Engineer: The target is a HotDog ACOT-type domain-containing protein from Planctomycetota.

Target sequence: MSSQSSDPTLISTTHLVKSEDLNHHQTLYAGRCTEWCVQMAYIAAENCFDEARPVVFMSIRSLSMRTPARLGEILRFEGRVDYIGESTIGIKVDAWKLQPKDDPKPVATGTFLFCTVDEQGRAEPHGLPALAGASSASQRRWKQDDLAVGRSPA

Starting nanobody, numbered sequentially: QVQLVESGGGLVQAGGSLKVSCAASGRTLSKLATAWFRQAPGKEREFVSGIIGKNLRYYADSVKGRFTISRDNTKNTVSLQMDSLKPEDTAVYYCAALEIVKKGATSWEDMEYWGQGTQVTVSS

Predicted complex (target, then binder):
């Protein structure tokens, strides 16, 4: 089972790499790939809620570029909740380039932190249940990073 | 007053598949956090999978990639498709639910409504 083979209910986006997306080396700009990751992460965070509510981007916790993408390649981005804080939501994004006759190849992976806010832009508890296994090392590291960055968003 | 009724349990050979379903009454599942838990004989009840809102799905590490949770709003049911079953998956599977409120829910362990359970047995 491939990690890019997903639950059919998983949220994803798709982007075609066009000439305008390329850097001087004929590969996808890291900044453009990052933009697509953040967009995917934002969509995943908003889709936690049945009704739209204000969600503010807080930080890129991690981002790794794996394989260059080139003109004409098609990238699939997948977003999933990886962490639930009190007023924060952590999203993991994985991106692959699709290959006609091979398994998709990883392009990027990252983790992104968002915050639910009230009408004045202050952090507001969202009421979502915590993820199972909240005492795991991964969840503890998420919590440390959350506390370091997401105290009270502006 | 939410009632939850599980169905679809049974006996299956290792490597096989089974789907359990949970029908809800008294409240629409779209307004609830719903989850599957399981309890094997002599073990504590453990979280298996959960679904909140439109697309927020959770899985315990032991079932990721093998189990798929889904919700059918027309039938007001939540289902768990279990593939590549192992003897370790043998348990009573419980449907549970919690009303989603801005300040009420904090953990899957805080589930308010519970079904009576359905037995899943995986033979080796």
């Amino acid at each position: 089972m491939s990690s890019q083979s997903s639950d059919p209910t998983l949220i994803s986006t798709t982007h075609l790499v066009k000439s305008e997306d390329l850097n001087h080396h004929q590969t996808l700009y890291a900044g453009r790939c990052t933009e697509w990751c953040v967009q995917m992460a934002y969509i995943a965070a908003e889709n936690c809620f049945d009704e739209a509510r204000p969600v503010v981007f807080m930080s890129i916790r991690s981002l790794s570029m794996r394989t260059p993408a080139r003109l004409g390649e098609i990238l699939r981005f997948e977003g999933r909740v990886d962490y639930i804080g009190e007023s924060t939501i952590g999203i993991k994004v994985d991106a692959w380039k699709l290959q006609p006759k091979d398994d998709p190849k990883p392009v990027a992976t990252g983790t992104f932190l968002f915050c639910t806010v009230d009408e004045q832009g202050r952090a507001e508890p969202h009421g979502l249940p915590a993820l199972a296994g909240a005492s795991s090392a991964s969840q503890r590291r998420w919590k440390q990073d959350d506390l370091a960055v997401g105290r009270s968003p502006a | 007053q939410v009632q939850l009724v599980e169905s679809g349990g049974g006996l299956v050979q290792a490597g096989g598949s089974l789907k359990v379903s949970c029908a809800a009454s008294g409240r629409t599942l779209s307004k609830l956090a719903t989850a599957w838990f399981r309890q094997a004989p002599g073990k504590e009840r453990e979280f298996v999978s959960g679904i909140i809102g439109k697309n927020l799905r959770y899985y315990a590490d032991s079932v990721k990639g093998r189990f798929t949770i889904s919700r059918d709003n027309t039938k007001n049911t939540v289902s768990l498709q279990m593939d590549s079953l192992k003897p370790e998956d043998t348990a009573v599977y419980y449907c549970a639910a919690l009303e989603i409120v801005k300040k009420g829910a904090t953990s899957w362990e805080d589930m308010e409504y519970w079904g009576q359970g359905t037995q899943v047995t995986v033979s080796s």

Analyst: All structures and outcomes here are computed predictions, unverified by measurement.

Engineer: What happens when the nanobody takes R57T in CDR2, with K102S, A105S and W108A in CDR3?

Analyst: Predicted affinity is lower, so the starting design remains the template. Neither has a reliable placement on the target, so contacts cannot explain the difference.

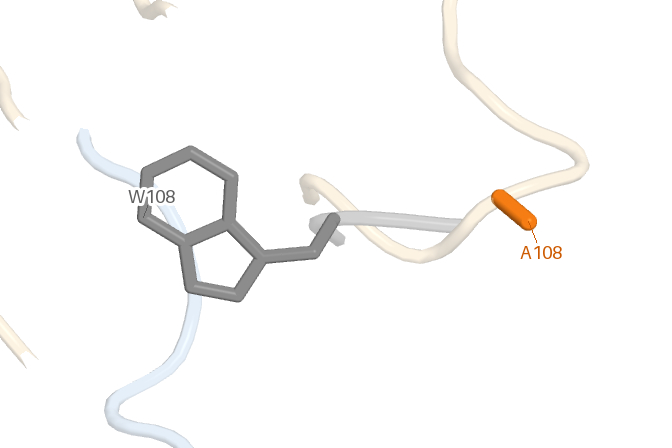
W108A, with no target residue near enough to draw; close-ups show old side chains in gray, new ones in orange and target residues in blue. The close-ups each come from a single predicted structure, whose polar contacts are dashed; the text goes by what most predictions agree on, which may be fewer bonds.

Engineer: How about I52D, K54N and Y58I in CDR2, plus A105S?

Analyst: This mutant is predicted to bind more weakly and is dropped. Its placement is also uncertain, and no single edit can be blamed.

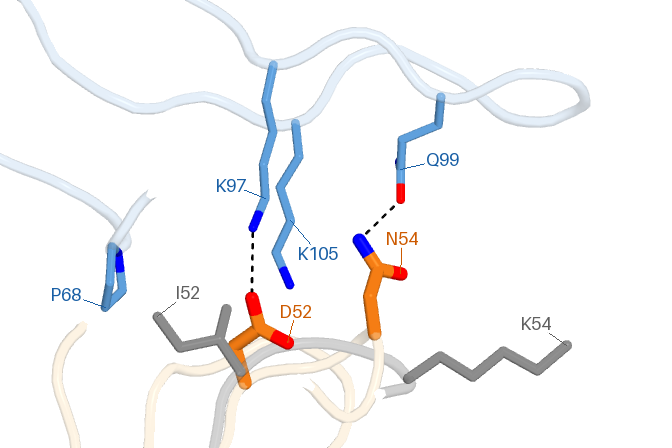
K54N and I52D, with target Pro68, Lys97, Gln99 and Lys105.

Engineer: And V101N in CDR3?

Analyst: It is expected to enhance affinity and becomes the template. The binder now has a credible pose, with Asn101 grazing target loop residues His126 and Gly127. A polar amide may suit that edge better than valine.

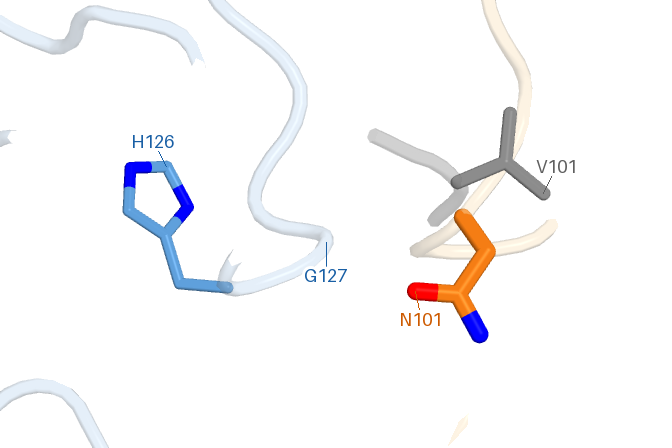
V101N, with target His126 and Gly127.

Engineer: What does Y58T do in CDR2?

Analyst: It is predicted to weaken binding, so tyrosine stays. The ring rests against target Ser6 and Pro8, and with threonine the pose becomes uncertain. The shorter side chain probably cannot cover that surface.

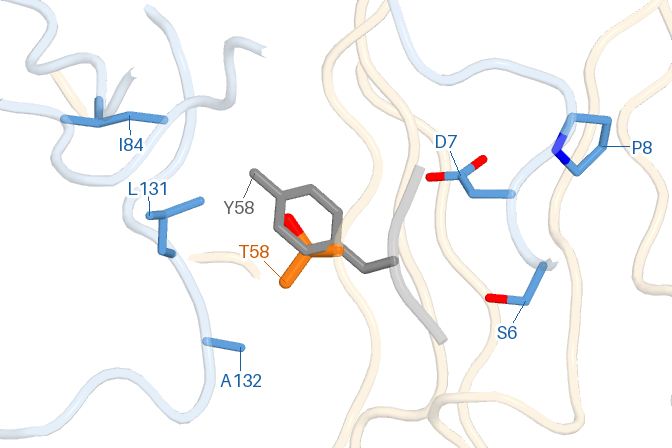
Y58T, with target residues including Ser6, Pro8 and Leu131.

Engineer: What about I100L in CDR3?

Analyst: Predicted affinity is higher, and the edit is kept. Isoleucine lies against target Leu128, whereas leucine meets neighboring Pro129. The side chains are the same size, so the gain may come from where they branch.

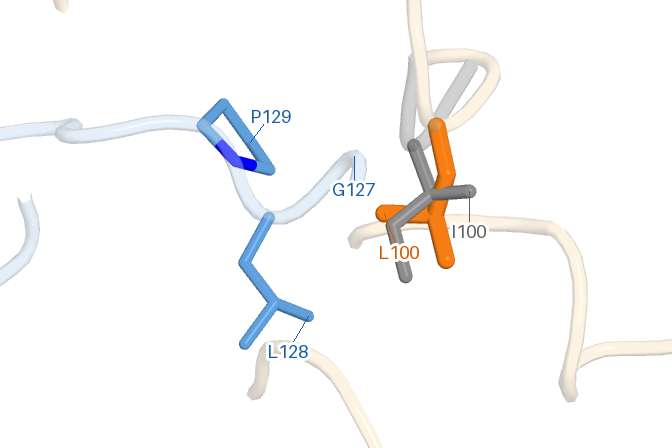
I100L, with target Gly127, Leu128 and Pro129.

Engineer: And A105S on its own?

Analyst: It is expected to reduce affinity sharply and is discarded. Alanine only brushes target Leu131, yet serine leaves no dependable pose. A hydroxyl may be unwelcome beside that leucine, though so faint a contact hardly explains the size of the loss.

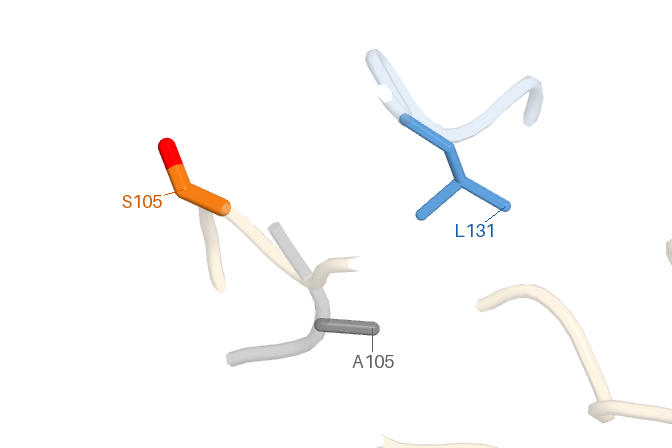
A105S, with target Leu131.

Engineer: How do G53Y and N55T fare together in CDR2?

Analyst: The mutant is predicted to bind far more weakly, and the template stands. Binder Gly53 skims target Cys48, Asp50 and Leu128, while Asn55 hydrogen-bonds to target Asn47. The mutant cannot be placed reliably, perhaps through crowding by tyrosine, loss of the amide, or both.

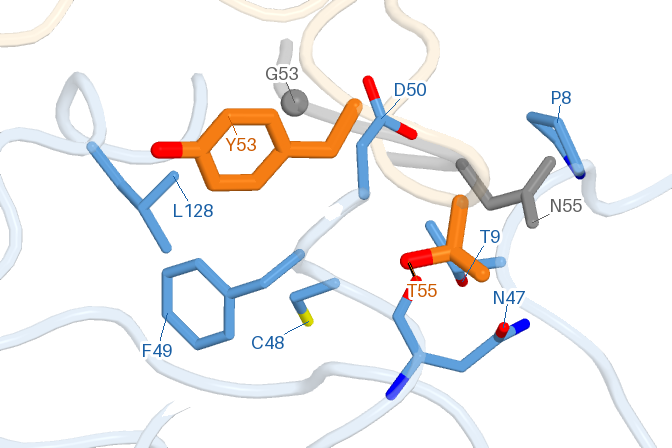
G53Y and N55T, with target residues including Asn47, Cys48 and Asp50.

Engineer: What about W108A alone?

Analyst: Predicted affinity is much lower, so it is not kept. Tryptophan covers target Leu131 and Ala132, and with alanine the pose is unresolved. This template apparently relies on that broad hydrophobic contact.

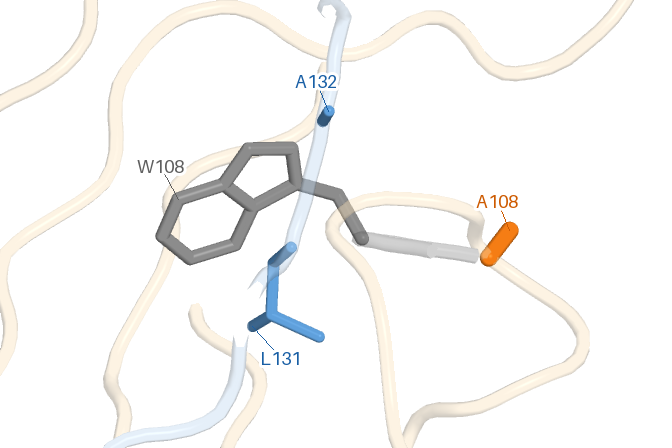
W108A, with target Leu131 and Ala132.

Engineer: Suppose I52F and R57T in CDR2 come with T106V and W108Q in CDR3?

Analyst: Together they are predicted to strengthen binding, giving a new template with a shifted pose. Phe52 keeps isoleucine's contacts with target Pro129 and Leu131, trading Leu128 for Ile84. Thr57 hydrogen-bonds to target Thr9, which arginine only grazed. Val106 replaces threonine's glancing contacts with packing against target Pro129 and a backbone hydrogen bond to Ala130.

Gln108 makes no lasting contact, but binder Tyr58 and framework Phe47 now cover target Leu131 and Ala132, which may make tryptophan dispensable. Binder Ala33 reaches target Pro129 as Leu100 withdraws from it. Binder Leu98 leaves target Leu131, and Arg71 loses its salt bridge to target Asp50. No edit can be credited alone.

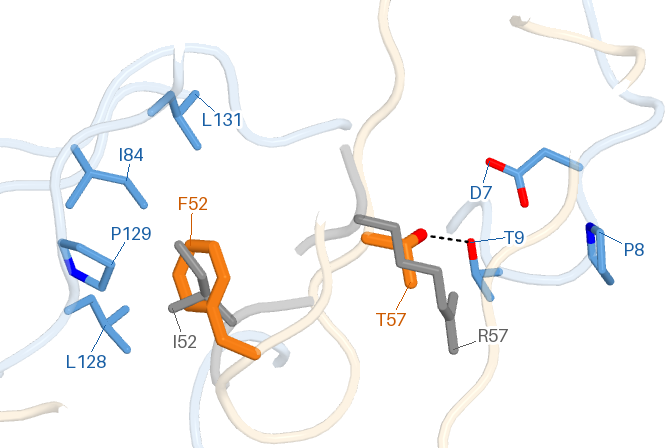
I52F and R57T, with target residues including Thr9, Ile84 and Pro129.

Engineer: What does V106L do from there?

Analyst: It is expected to reduce affinity, so valine stays. Leucine retains the contacts with target Pro129 and Ala130 and adds Ala132, while binder Lys64 escapes the like charge of target Arg80. These changes look favorable and do not explain the result.

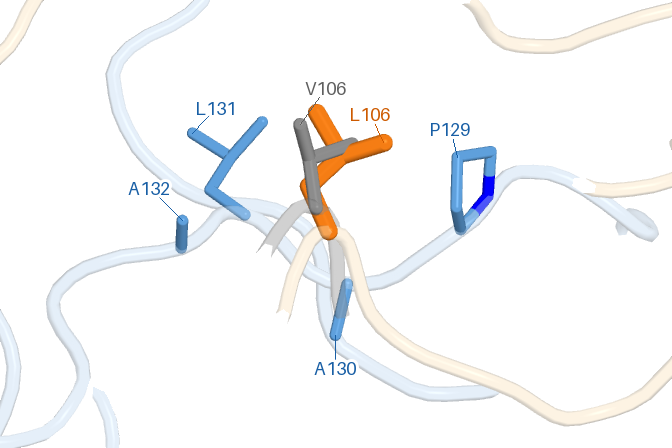
V106L, with target Pro129 through Ala132.

Engineer: And F52I with G53T?

Analyst: This mutant is predicted to bind more tightly and becomes the template. Restored Ile52 sits against target Leu128 and Pro129, giving up Ile84 and Leu131. Thr53 hydrogen-bonds to the backbone of target Cys48, which glycine only skimmed.

Binder Asn55 gains hydrogen bonds to target Asn47. Binder Lys54 moves its backbone bond from target Cys48 to Asp50 and loses packing against Phe49 and Asp50. A better polar fit along this helix end may explain the gain, though neither edit is isolated.

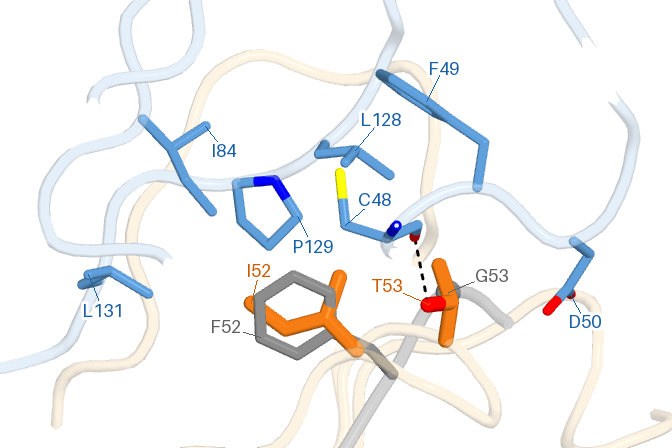
F52I and G53T, with target residues including Cys48, Leu128 and Pro129.

Engineer: What if A105S and V106L are combined?

Analyst: They are predicted to weaken binding greatly, and neither is kept. Serine meets target Ala130 as alanine does, but leucine loses valine's contact with target Pro129. Binder Tyr58 also releases target Ala132, and Ile52 leaves target Leu128. Although Thr53 gains contact with target Asp50, the grip on the target loop seems looser.

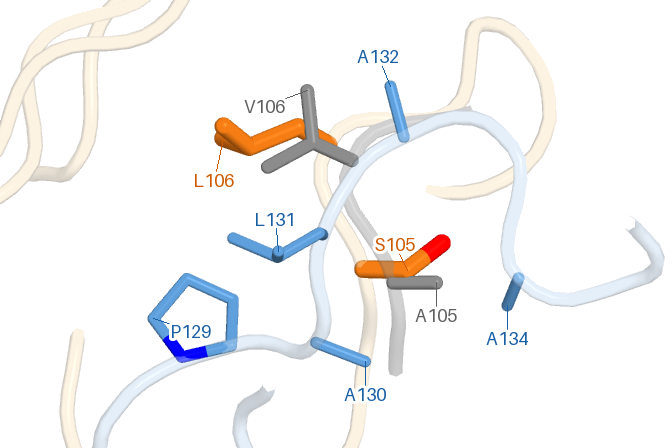
V106L and A105S, with target residues including Pro129, Ala130 and Ala132.

Engineer: How about L100N?

Analyst: Predicted affinity is lower, so leucine remains. Both side chains only brush target Gly127 and Pro129, offering little explanation. Farther away, binder Thr57 loses its hydrogen bond to target Asp7, which may contribute.

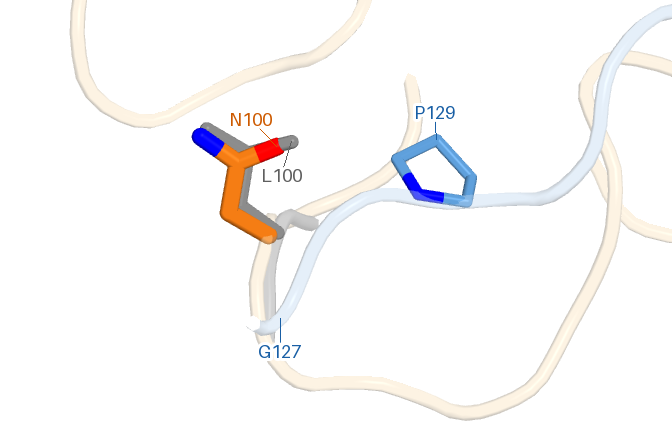
L100N, with target Gly127 and Pro129.

Engineer: And V106L alone on this template?

Analyst: It is again predicted to weaken binding and is dropped. The backbone bond to target Ala130 survives, but binder residues 106 and 58 lose target Ala132, and Thr57 loses a hydrogen bond to target Thr9. Compact valine seems to fit better in both templates. The loss is milder than with A105S included, suggesting serine adds its own cost.

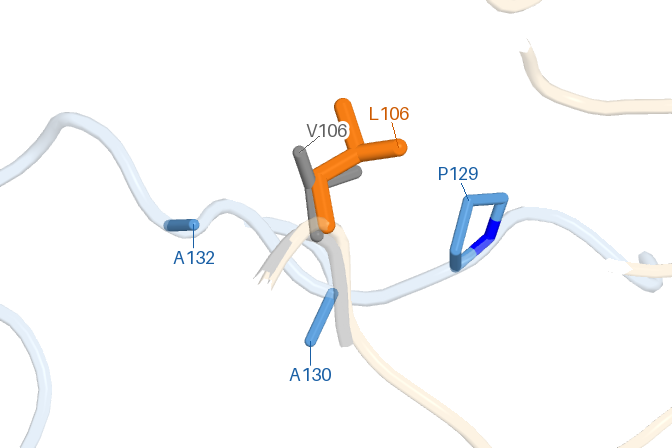
V106L, with target Pro129, Ala130 and Ala132.

Engineer: What about G104K and A105Q in CDR3?

Analyst: The pair is expected to reduce affinity substantially, leaving the template unchanged. Both positions keep their contacts with target Ala130, and binder Lys103 gains a salt bridge to target Glu86. However, binder Leu56 and Thr57 lose contacts with target Cys48 and Asp7, respectively. Extra bulk in CDR3 may unseat CDR2.

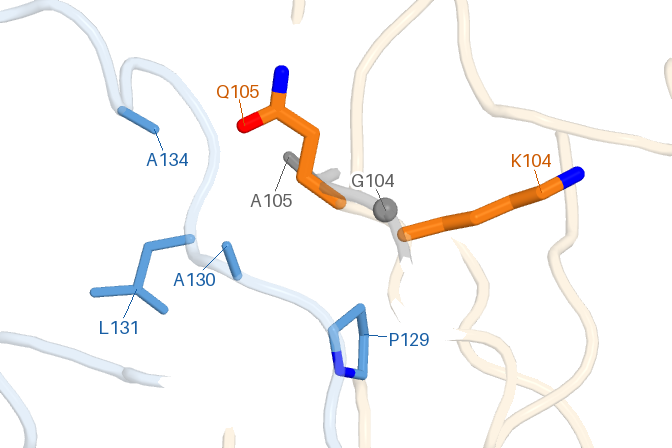
A105Q and G104K, with target Pro129, Ala130, Leu131 and Ala134.

Engineer: How do L56P and Y59H in CDR2 fare with L98D and N101M in CDR3?

Analyst: Predicted affinity is far lower, and the mutant, which has no trustworthy pose, is set aside. In the template, Leu56 nestles against target Cys48 and Val81, Tyr59 grazes target Asp7, Leu98 meets target Pro129, and Asn101 pairs backbones with target Gly127. Proline could distort CDR2, and aspartate puts charge at a nonpolar contact, but their effects cannot be separated.

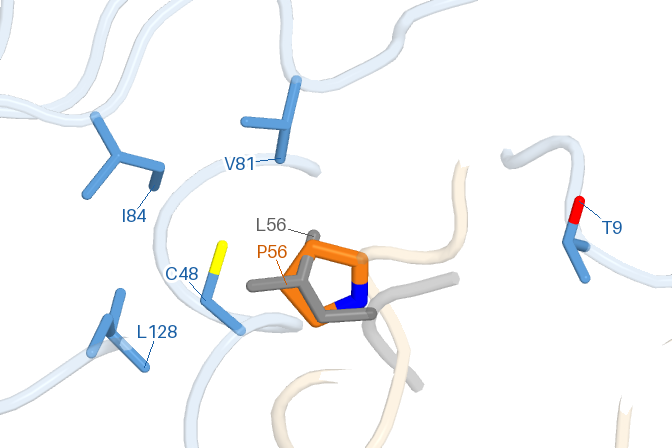
L56P, with target residues including Cys48, Val81 and Ile84.

Engineer: What does L56N do by itself?

Analyst: That mutant is predicted to bind much more weakly, so leucine is retained. Asparagine still reaches target Cys48 and Val81, but burying an amide against nonpolar groups is probably costly. Binder Lys54 and Asn55 also lose hydrogen bonds to target Asp50 and the Asn47 backbone, and Ala33 leaves target Pro129.

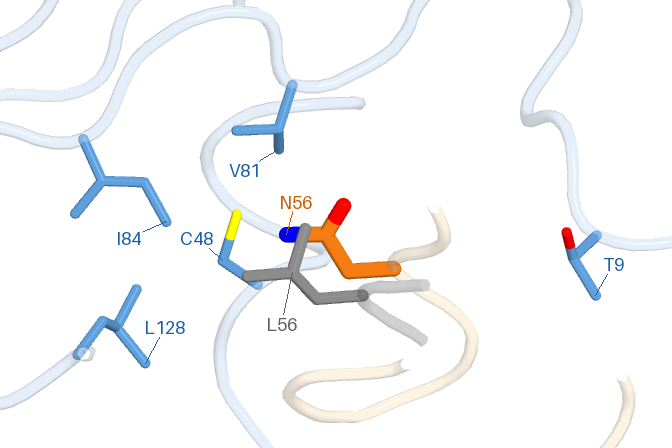
L56N, with target residues including Cys48, Val81 and Leu128.

Engineer: And L100V?

Analyst: It is expected to reduce affinity and is not kept. Valine still brushes target Gly127 but loses leucine's light touch on Pro129. Leucine also fares better than isoleucine and asparagine, so both shape and hydrophobicity may matter.

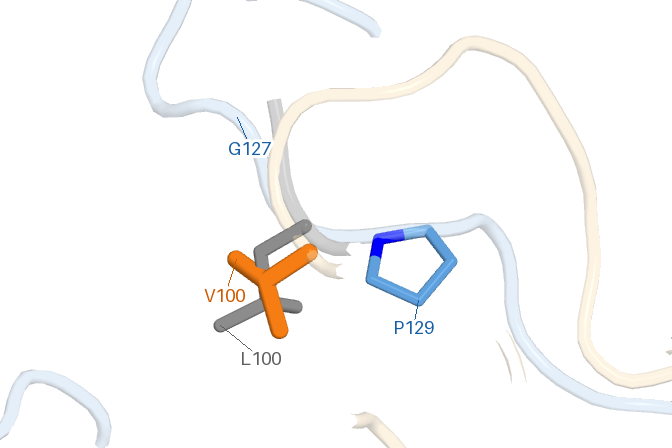
L100V, with target Gly127 and Pro129.

Engineer: Which design is best overall?

Analyst: The template carrying G53T, R57T, I100L, V101N, T106V and W108Q. It is predicted to bind far more tightly than the start, with moderate confidence in its interface.

Final sequence: QVQLVESGGGLVQAGGSLKVSCAASGRTLSKLATAWFRQAPGKEREFVSGIITKNLTYYADSVKGRFTISRDNTKNTVSLQMDSLKPEDTAVYYCAALELNKKGAVSQEDMEYWGQGTQVTVSS

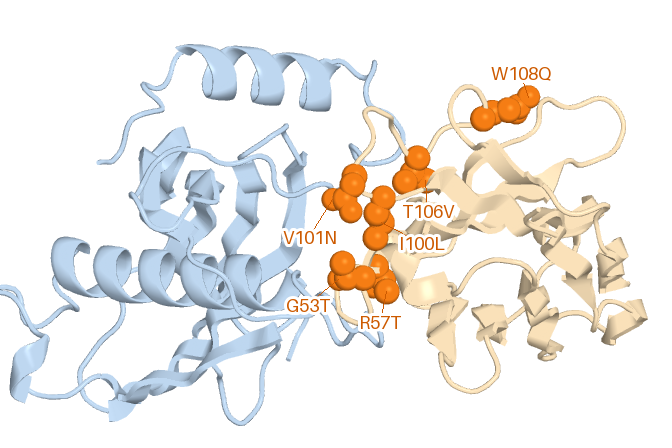
The final complex, with the target pale blue, the binder pale orange and side chains that differ from the start as orange spheres.

Engineer: What does this target want from a binder?

Analyst: The predictions favor nonpolar cover for the target loop from Leu128 to Ala132, supplied by binder Ala33, Phe47, Ile52, Tyr58, Leu98, Ala105 and Val106, with Leu100 at the edge. The backbones of binder Asn101, Gly104 and Val106 add hydrogen bonds to target Gly127 and Ala130. In CDR2, they favor hydrophobic Leu56 against target Cys48 and Val81, flanked by small hydrogen-bonding side chains: Thr53 for the target's Cys48 backbone, Asn55 for its Asn47, and Thr57 for its Asp7 and Thr9.

They disfavor asparagine at binder position 56, threonine at 58, asparagine or valine at 100, serine at 105, leucine at 106, and enlarging 104 and 105 together. Removing Trp108 is favored only in a combination where other residues take over its patch.